The target was a GRK1-like rhodopsin kinase from the sea hare Aplysia californica, possibly just one domain of it.

Target sequence: MIVLHCTATAVSLQSLHKKRIYHQDLRPQNILLIDSDVAFISDFGAASLLPEGCDKVDTWAAAPGFRGPEADQEGGPFCPFQLDTYSLAVTMWQVLSSLCPVKNKPLDPLDNIPPQYAALLRNLLLPDPDRRWTLDKFLTEALELHPDLSCLL

Starting minibinder, 67 residues: SRLEYYQEIADKILEARKYKTGEIYPVIVPLPPAPGAKTRRAYRYLIKFEDGKIVTELEPIIVPAPQ

Predicted starting complex, target first:
């Protein structure tokens, strides 16, 4: 279930990026999980268009802890798609961590998720945005691990 | 497909921001039906430009399932 939700959210973000829209405010509160069944990206108040011919932006509004390190330590310009990708990865990691279900039997939040999927997510958290995987690379690798998720396309 | 629905959402966000009329732009996102069901759950994604920003809402609805 959780691999399905994380992958579905990544496909959704990829679709926005193909239209050159970046969300700018990805965090768990803005991912709606309806009936524990379907994940939707919401709250597009900060969303913007990257104009044709531009590849960077000068500012970034994401919440503390969800900004890629390049936005915290440098004044720009930034690749907005790689910053969105980082924010999504932090979001997915927090959702995975919050699935530890019982007080008397603490589990590693990733125990129910293939270690190889968790390793893929770490590539979205790389501090250098030029080394950080793109969503395209991540989705290619995730579908190779879980081909049944191709239904999300 | 999910890709097609989010591409439509993206187009409606751009349209809402371009014209700034406050008009509501709906996108219907169907959920998989139960096997053999004649209806299925869906969400109506409502998109508008309001007070200088894009506002979105999800509204649960029921639609016909493919036969």
């Amino acid at each position: 279930m959780i691999v399905l939700h994380c992958t579905a959210t990544a496909v959704s973000l990829q679709s926005l990026h193909k239209k050159r829209i970046y969300h700018q405010d990805l965090r768990p509160q803005n991912i709606l999980l309806i009936d524990s069944d379907v994940a939707f990206i919401s709250d597009f108040g900060a969303a913007s268009l990257l104009p044709e011919g531009c590849d960077k932006v000068d500012t970034w509004a994401a919440a503390p802890g969800f900004r890629g390190p390049e936005a915290d330590q440098e004044g720009g310009p930034f690749c907005p798609f790689q910053l969105d990708t980082y924010s999504l990865a932090v979001t997915m990691w927090q959702v995975l961590s919050s699935l530890c279900p019982v007080k008397n039997k603490p589990l590693d939040p990733l125990d129910n998720i293939p270690p190889q999927y968790a390793a893929l997510l770490r590539n979205l958290l790389l501090p250098d945005p030029d080394r950080r995987w793109t969503l395209d690379k991540f989705l290619t690798e995730a579908l190779e691990l879980h081909p049944d998720l191709s239904c999300l396309l | 497909s999910r890709l097609e629905y989010y591409q439509e959402i993206a187009d409606k966000i751009l349209e809402a921001r371009k014209y700034k009329t406050g008009e509501i732009y709906p996108v219907i996102v169907p959920l998989p039906p139960a096997p053999g069901a004649k209806t299925r759950r869906a969400y109506r994604y409502l998109i508008k430009f309001e007070d200088g920003k894009i506002v979105t809402e999800l509204e649960p609805i029921i639609v016909p399932a493919p036969q």

The target's site combined a helix bearing Ser12, Ser15 and Lys19, a nonpolar strand surface around Phe40, and a patch formed by Ile21, Phe44 and Leu49. Its Asp35 and Asp37 supplied negative charge. The binder met this site with a helix and three strands. All structures and effects on binding were computed, not measured. Each variant was built from and compared with the reference, the best design up to that point.

The first variant changed binder Arg2 to Leu, Tyr6 to Phe, Tyr45 to Phe and Ile54 to Leu, and was predicted to come out behind the starting design. Arg2 had hydrogen-bonded to the backbone of target Ala39, both tyrosines had bonded to that of target Ile41, and Ile54 had touched target Phe44. The variant could not be placed reliably, perhaps because the new side chains could not donate those bonds.

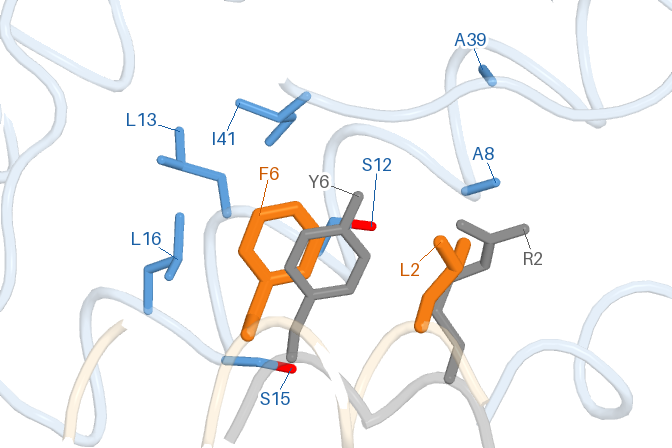
Arg2 to Leu and Tyr6 to Phe, overlaid on the earlier pose near target Ala39 and Ile41, with old side chains gray, new ones orange and target residues blue. Here and below, any dashes link polar atoms that lie close in one sampled model; some don't hold up in repeat predictions, and the text doesn't count them.

Carrying Arg17 to Phe and Val29 to Ile in the binder, the modelled complex appeared far more stable. Arg17 had hydrogen-bonded to the backbone of target Ala47, whereas the phenyl ring lay against target Ile21, Ala47, Ser48 and Leu49. Ile29, like the valine, touched target Phe40. Better burial of nonpolar surface was a plausible cause, though neither mutation was tried alone. Binder Tyr6 also shifted its hydrogen bond to the backbone of target Ala39. This variant became the reference.

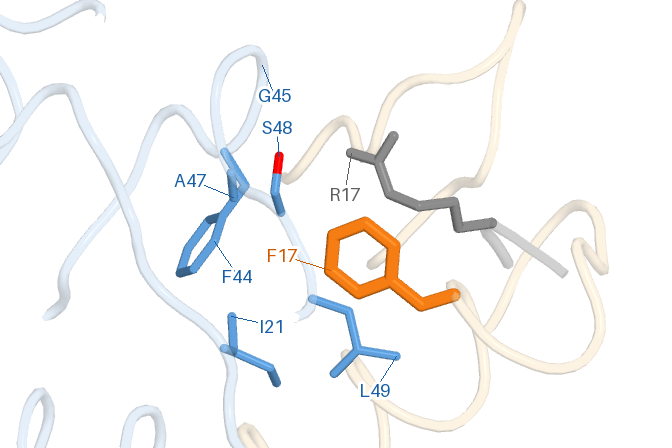
Arg17 to Phe beside target Ile21, Ala47, Ser48 and Leu49.

Once Arg2 to Lys and Leu3 to Asp were in the binder, predicted affinity was far lower. Arg2 had formed a salt bridge with target Asp37, and Leu3 had rested on target Leu153. No dependable arrangement emerged, but a carboxylate would be expected to suit that nonpolar neighbour poorly.

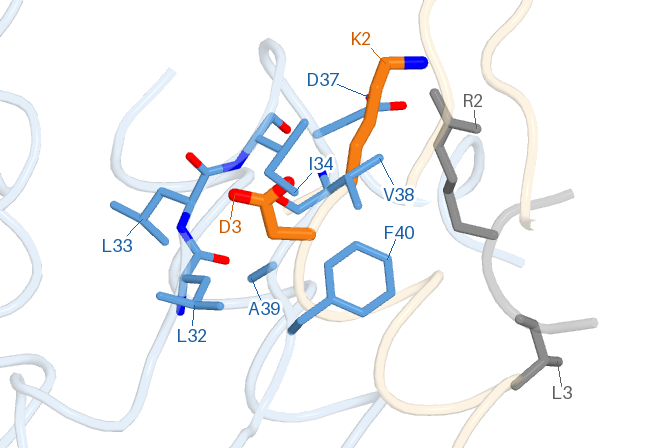
Arg2 to Lys and Leu3 to Asp, overlaid on the earlier pose near target Asp37 and Val38.

With Phe17 to Arg and Ala42 to Gly, the binder's computed affinity fell sharply, and its position became uncertain. The reversion removed the ring from target Ile21 and Leu49, consistent with a preference for nonpolar contact there. Binder Ala42 had made no lasting contact, although glycine might have loosened its strand.

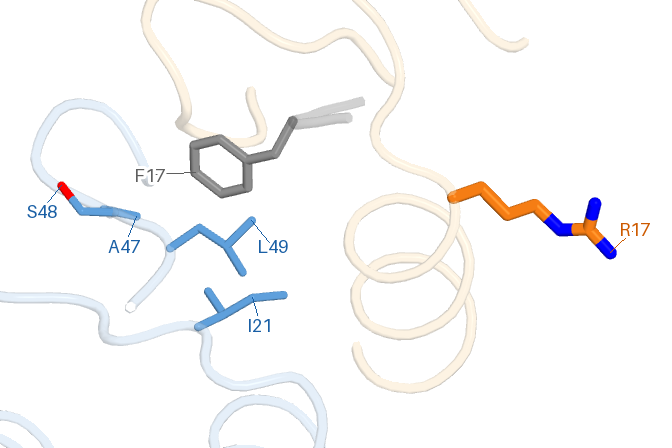
Phe17 to Arg, overlaid on the earlier pose near target Ile21 and Leu49.

Changing binder Tyr45 to Phe and Leu58 to Ser was predicted to leave the design far behind the reference. Both residues had leaned on target Phe40, and the tyrosine had hydrogen-bonded to the backbone of target Ile41. The new contacts were unresolved, and losing either the tyrosine hydroxyl or the leucine's bulk could have been responsible.

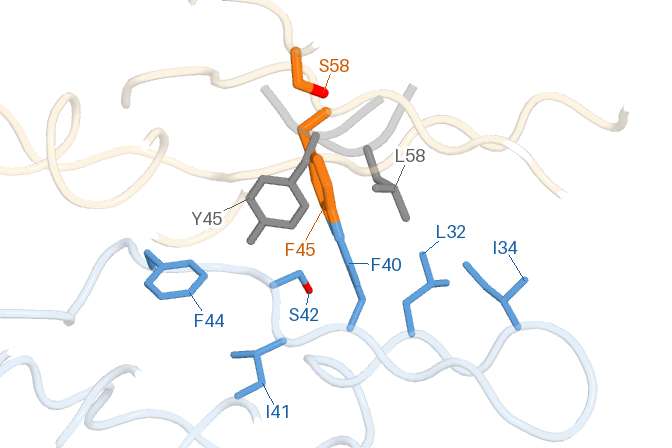
Tyr45 to Phe and Leu58 to Ser beside target Leu32, Phe40 and Ile41.

With the binder carrying Arg2 to Ser and Thr56 to Arg, the modelled complex appeared much less stable and had no well-defined geometry. Serine could not replace the salt bridge to target Asp37, and a long, charged arginine may have fitted badly where Thr56 had met target Phe44.

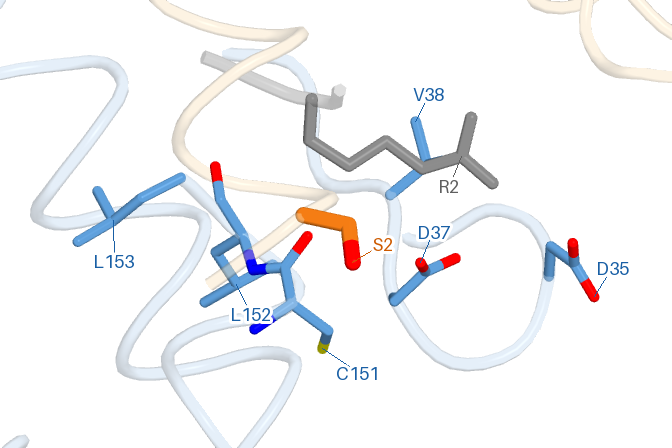
Arg2 to Ser, overlaid on the earlier pose near target Asp37, Val38 and Leu152.

After Leu3 to Ile and Gln7 to His entered the binder, predicted affinity was essentially unchanged. Ile3 kept the contact with target Leu153 and reached target Val11, but lost a backbone hydrogen bond to target Leu152. His7, like the glutamine, only grazed target Ser15. These modest exchanges apparently balanced, and neither mutation was kept.

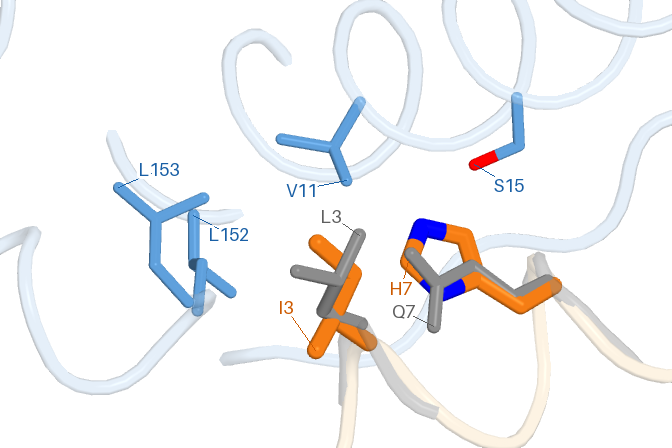
Leu3 to Ile and Gln7 to His beside target Val11, Ser15 and Leu153.

With Arg2 to Glu and Ile13 to Phe, the binder's expected affinity dropped steeply. Glutamate put a like charge where arginine had paired with target Asp37, while phenylalanine may have crowded the space Ile13 had filled against target Ile21 and Phe44. Without a trustworthy placement, both explanations remained inferences.

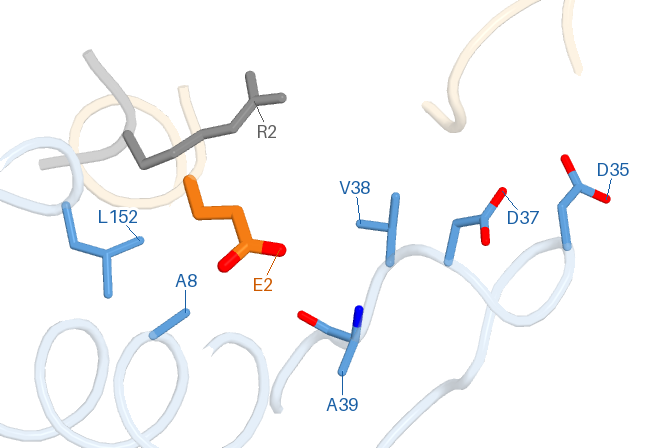
Arg2 to Glu beside target Asp35, Asp37 and Val38.

A variant with binder Tyr6 to Leu and Leu14 to Ile came out far behind the reference in the prediction, with no clear binding mode. Leucine could not reproduce the tyrosine's hydrogen bond to target Ala39. Isoleucine, branched close to the backbone, may also have disturbed the helix where Leu14 had touched target Lys19 and Leu49.

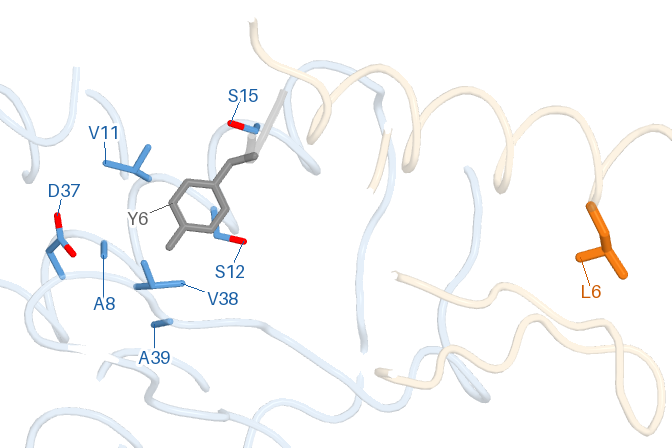
Tyr6 to Leu, overlaid on the earlier pose near target Ser12 and Ala39.

Carrying binder Arg2 to Ile and Tyr45 to Arg, the complex was computed to be far less stable, and its contacts could not be assigned. The charge that had paired with target Asp37 was gone, and arginine probably substituted poorly for a tyrosine that had both covered target Phe40 and bonded to target Ile41.

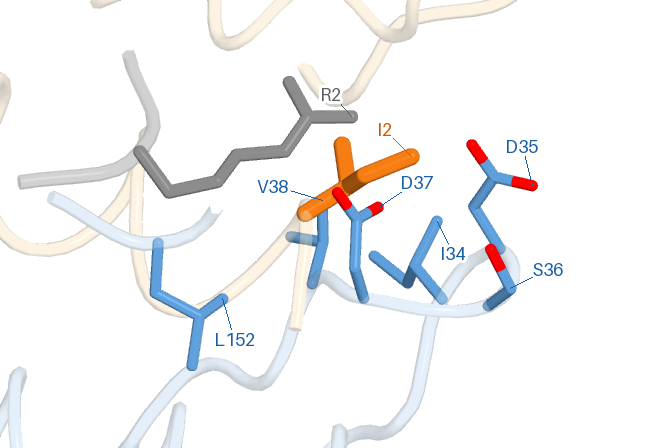
Arg2 to Ile, overlaid on the earlier pose near target Asp37 and Leu152.

Once the binder held Tyr6 to Phe and Thr56 to Asn, predicted affinity was much lower and the docking was ambiguous. Phenylalanine retained the ring but lacked the hydroxyl suited to bonding with target Ala39. That suggested a role for the hydroxyl, although the more polar asparagine could also have weakened contact with target Phe44.

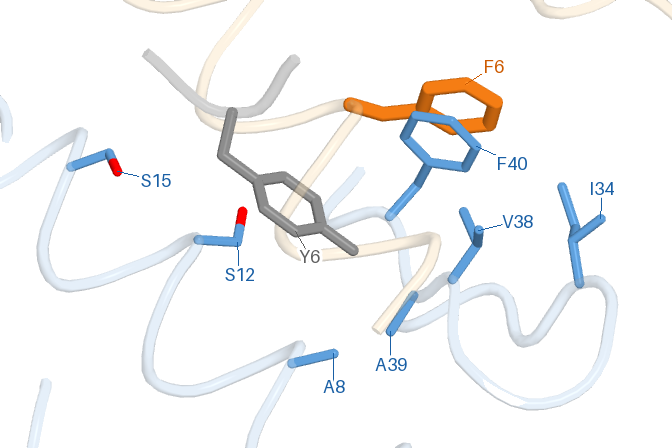
Tyr6 to Phe, overlaid on the earlier pose near target Ser12, Ala39 and Phe40.

With Leu14 to Tyr and Phe17 to Val, the binder's predicted affinity rose. Tyr14 met target Lys19 and Leu49 as leucine had, perhaps over a broader surface. Val17 retained only target Leu49, so a ring at position 17 was not indispensable. Elsewhere, binder Arg41 regained a salt bridge with target Asp35. The contacts did not fully explain the gain, and both mutations passed into the new reference.

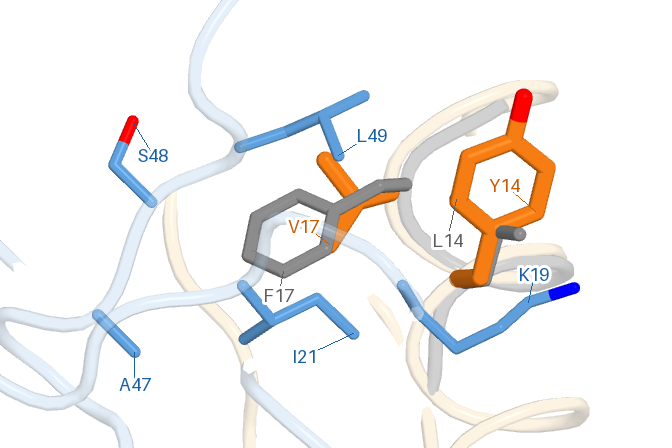
Leu14 to Tyr and Phe17 to Val beside target Lys19, Ile21 and Leu49.

Mutating binder Leu3 to Arg and Tyr6 to His was predicted to put the design far behind the reference. Arg3 exchanged nonpolar contact with target Leu153 for a hydrogen bond to target Gln14, and lay near the positive charge of target Lys18. His6 still touched target Val11 and Ser12 but lost the bond to target Ala39. Repulsion and the missing bond may both have contributed.

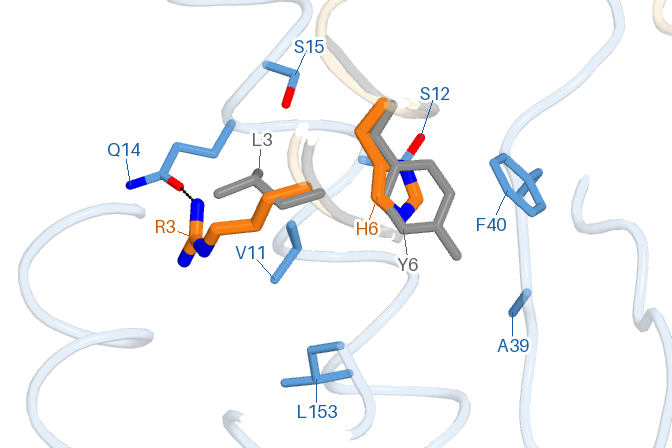
Tyr6 to His and Leu3 to Arg beside target Ser12, Gln14, Ala39 and Leu153.

Carrying Gln7 to Asp, Val17 to Phe, Tyr19 to Asn and Leu58 to Ile in the binder, the modelled complex appeared more stable. Asp7 turned a glancing contact with target Ser15 into a hydrogen bond, and Phe17 recovered target Ile21, Ala47 and Ser48. Ile58 sat on target Leu32 and Phe40 as leucine had, while binder position 19 made no persistent contact in either form. The new bond and wider coverage were plausible contributors, but could not be separated. All four mutations joined the reference.

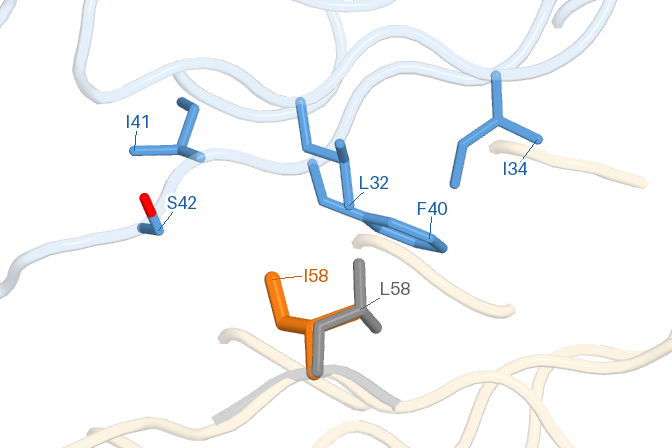
Leu58 to Ile beside target Leu32, Ile34 and Phe40.

Once Arg2 to Ile and Asp7 to Ile were in the binder, computed affinity was about the same. The salt bridge to target Asp37 and the hydrogen bond to target Ser15 disappeared, so neither seemed essential here. Ile2 still touched target Leu152, and new contacts from binder Ser1 to target Leu153 and from binder Tyr6 to target Ala8 may have compensated. The reference was retained.

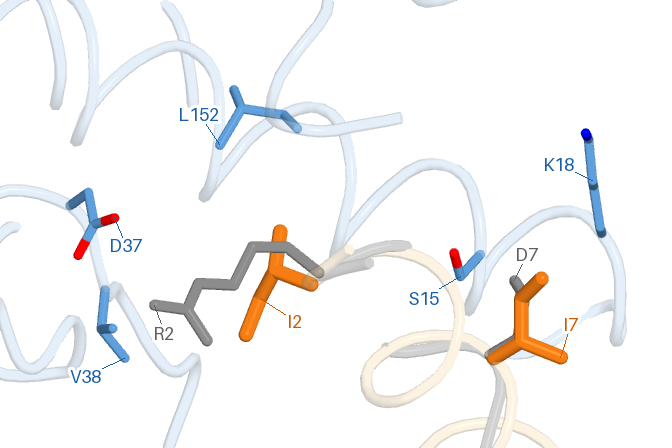
Arg2 to Ile and Asp7 to Ile beside target Ser15, Asp37 and Leu152.

With Tyr6 to Met, Asp11 to Trp, Ile13 to Trp and Leu31 to Tyr, the binder's predicted affinity fell greatly, leaving no credible placement. The mutations removed the groups that had hydrogen-bonded to target Ala39 and paired with target Lys19. Trp13 may also have been too large beside target Ile21 and Phe44, whereas Leu31 had only brushed the target around Ile34.

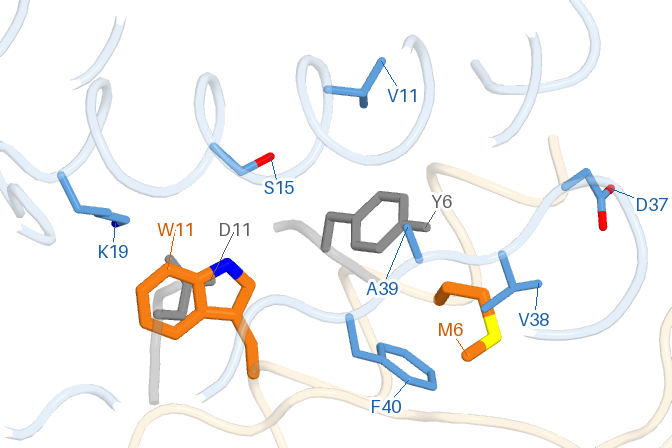
Tyr6 to Met and Asp11 to Trp, overlaid on the earlier pose near target Lys19 and Ala39.

The best design overall was the fourteenth variant, predicted to bind far better than the start. It carried Gln7 to Asp, Leu14 to Tyr, Arg17 to Phe, Tyr19 to Asn, Val29 to Ile and Leu58 to Ile.

Final sequence: SRLEYYDEIADKIYEAFKNKTGEIYPVIIPLPPAPGAKTRRAYRYLIKFEDGKIVTEIEPIIVPAPQ

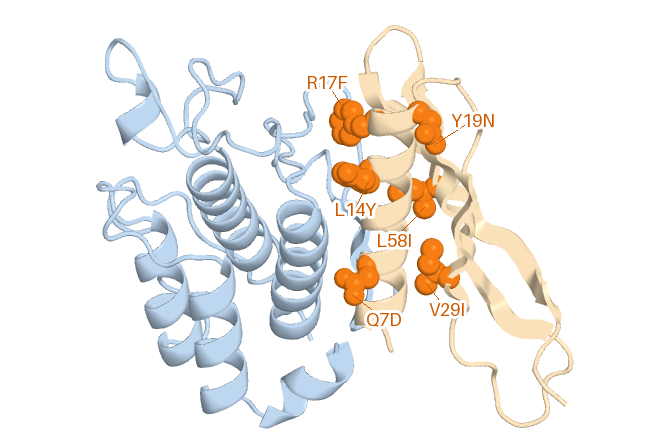
The whole final complex, with the target pale blue, the binder pale orange and side chains that differ from the start as orange spheres.

Although mutations always came in groups, the predictions favored broad nonpolar coverage anchored by hydrogen bonds to the target's backbone. On the binder's helix, that meant Ile13 against target Ile21 and Phe44, with Tyr14 and a nonpolar residue 17, phenylalanine in the best design, around target Leu49. On its strands, Ile29, Tyr43, Tyr45 and leucine or isoleucine at 58 surrounded target Phe40, while Ile54 and Thr56 met target Phe44. Binder Tyr6 and Tyr45 supplied the anchoring bonds to target Ala39 and Ile41, and every variant replacing either fared worse.

At the margins, the favored design paired binder Asp11 with target Lys19, and binder Arg2 and Arg41 with target Asp37 and Asp35, although binder positions 2 and 7 tolerated isoleucine together. The predictions disfavored variants that put a charge at binder position 3, an aromatic ring at 13, arginine at 17 or 45, arginine or asparagine at 56, or serine at 58.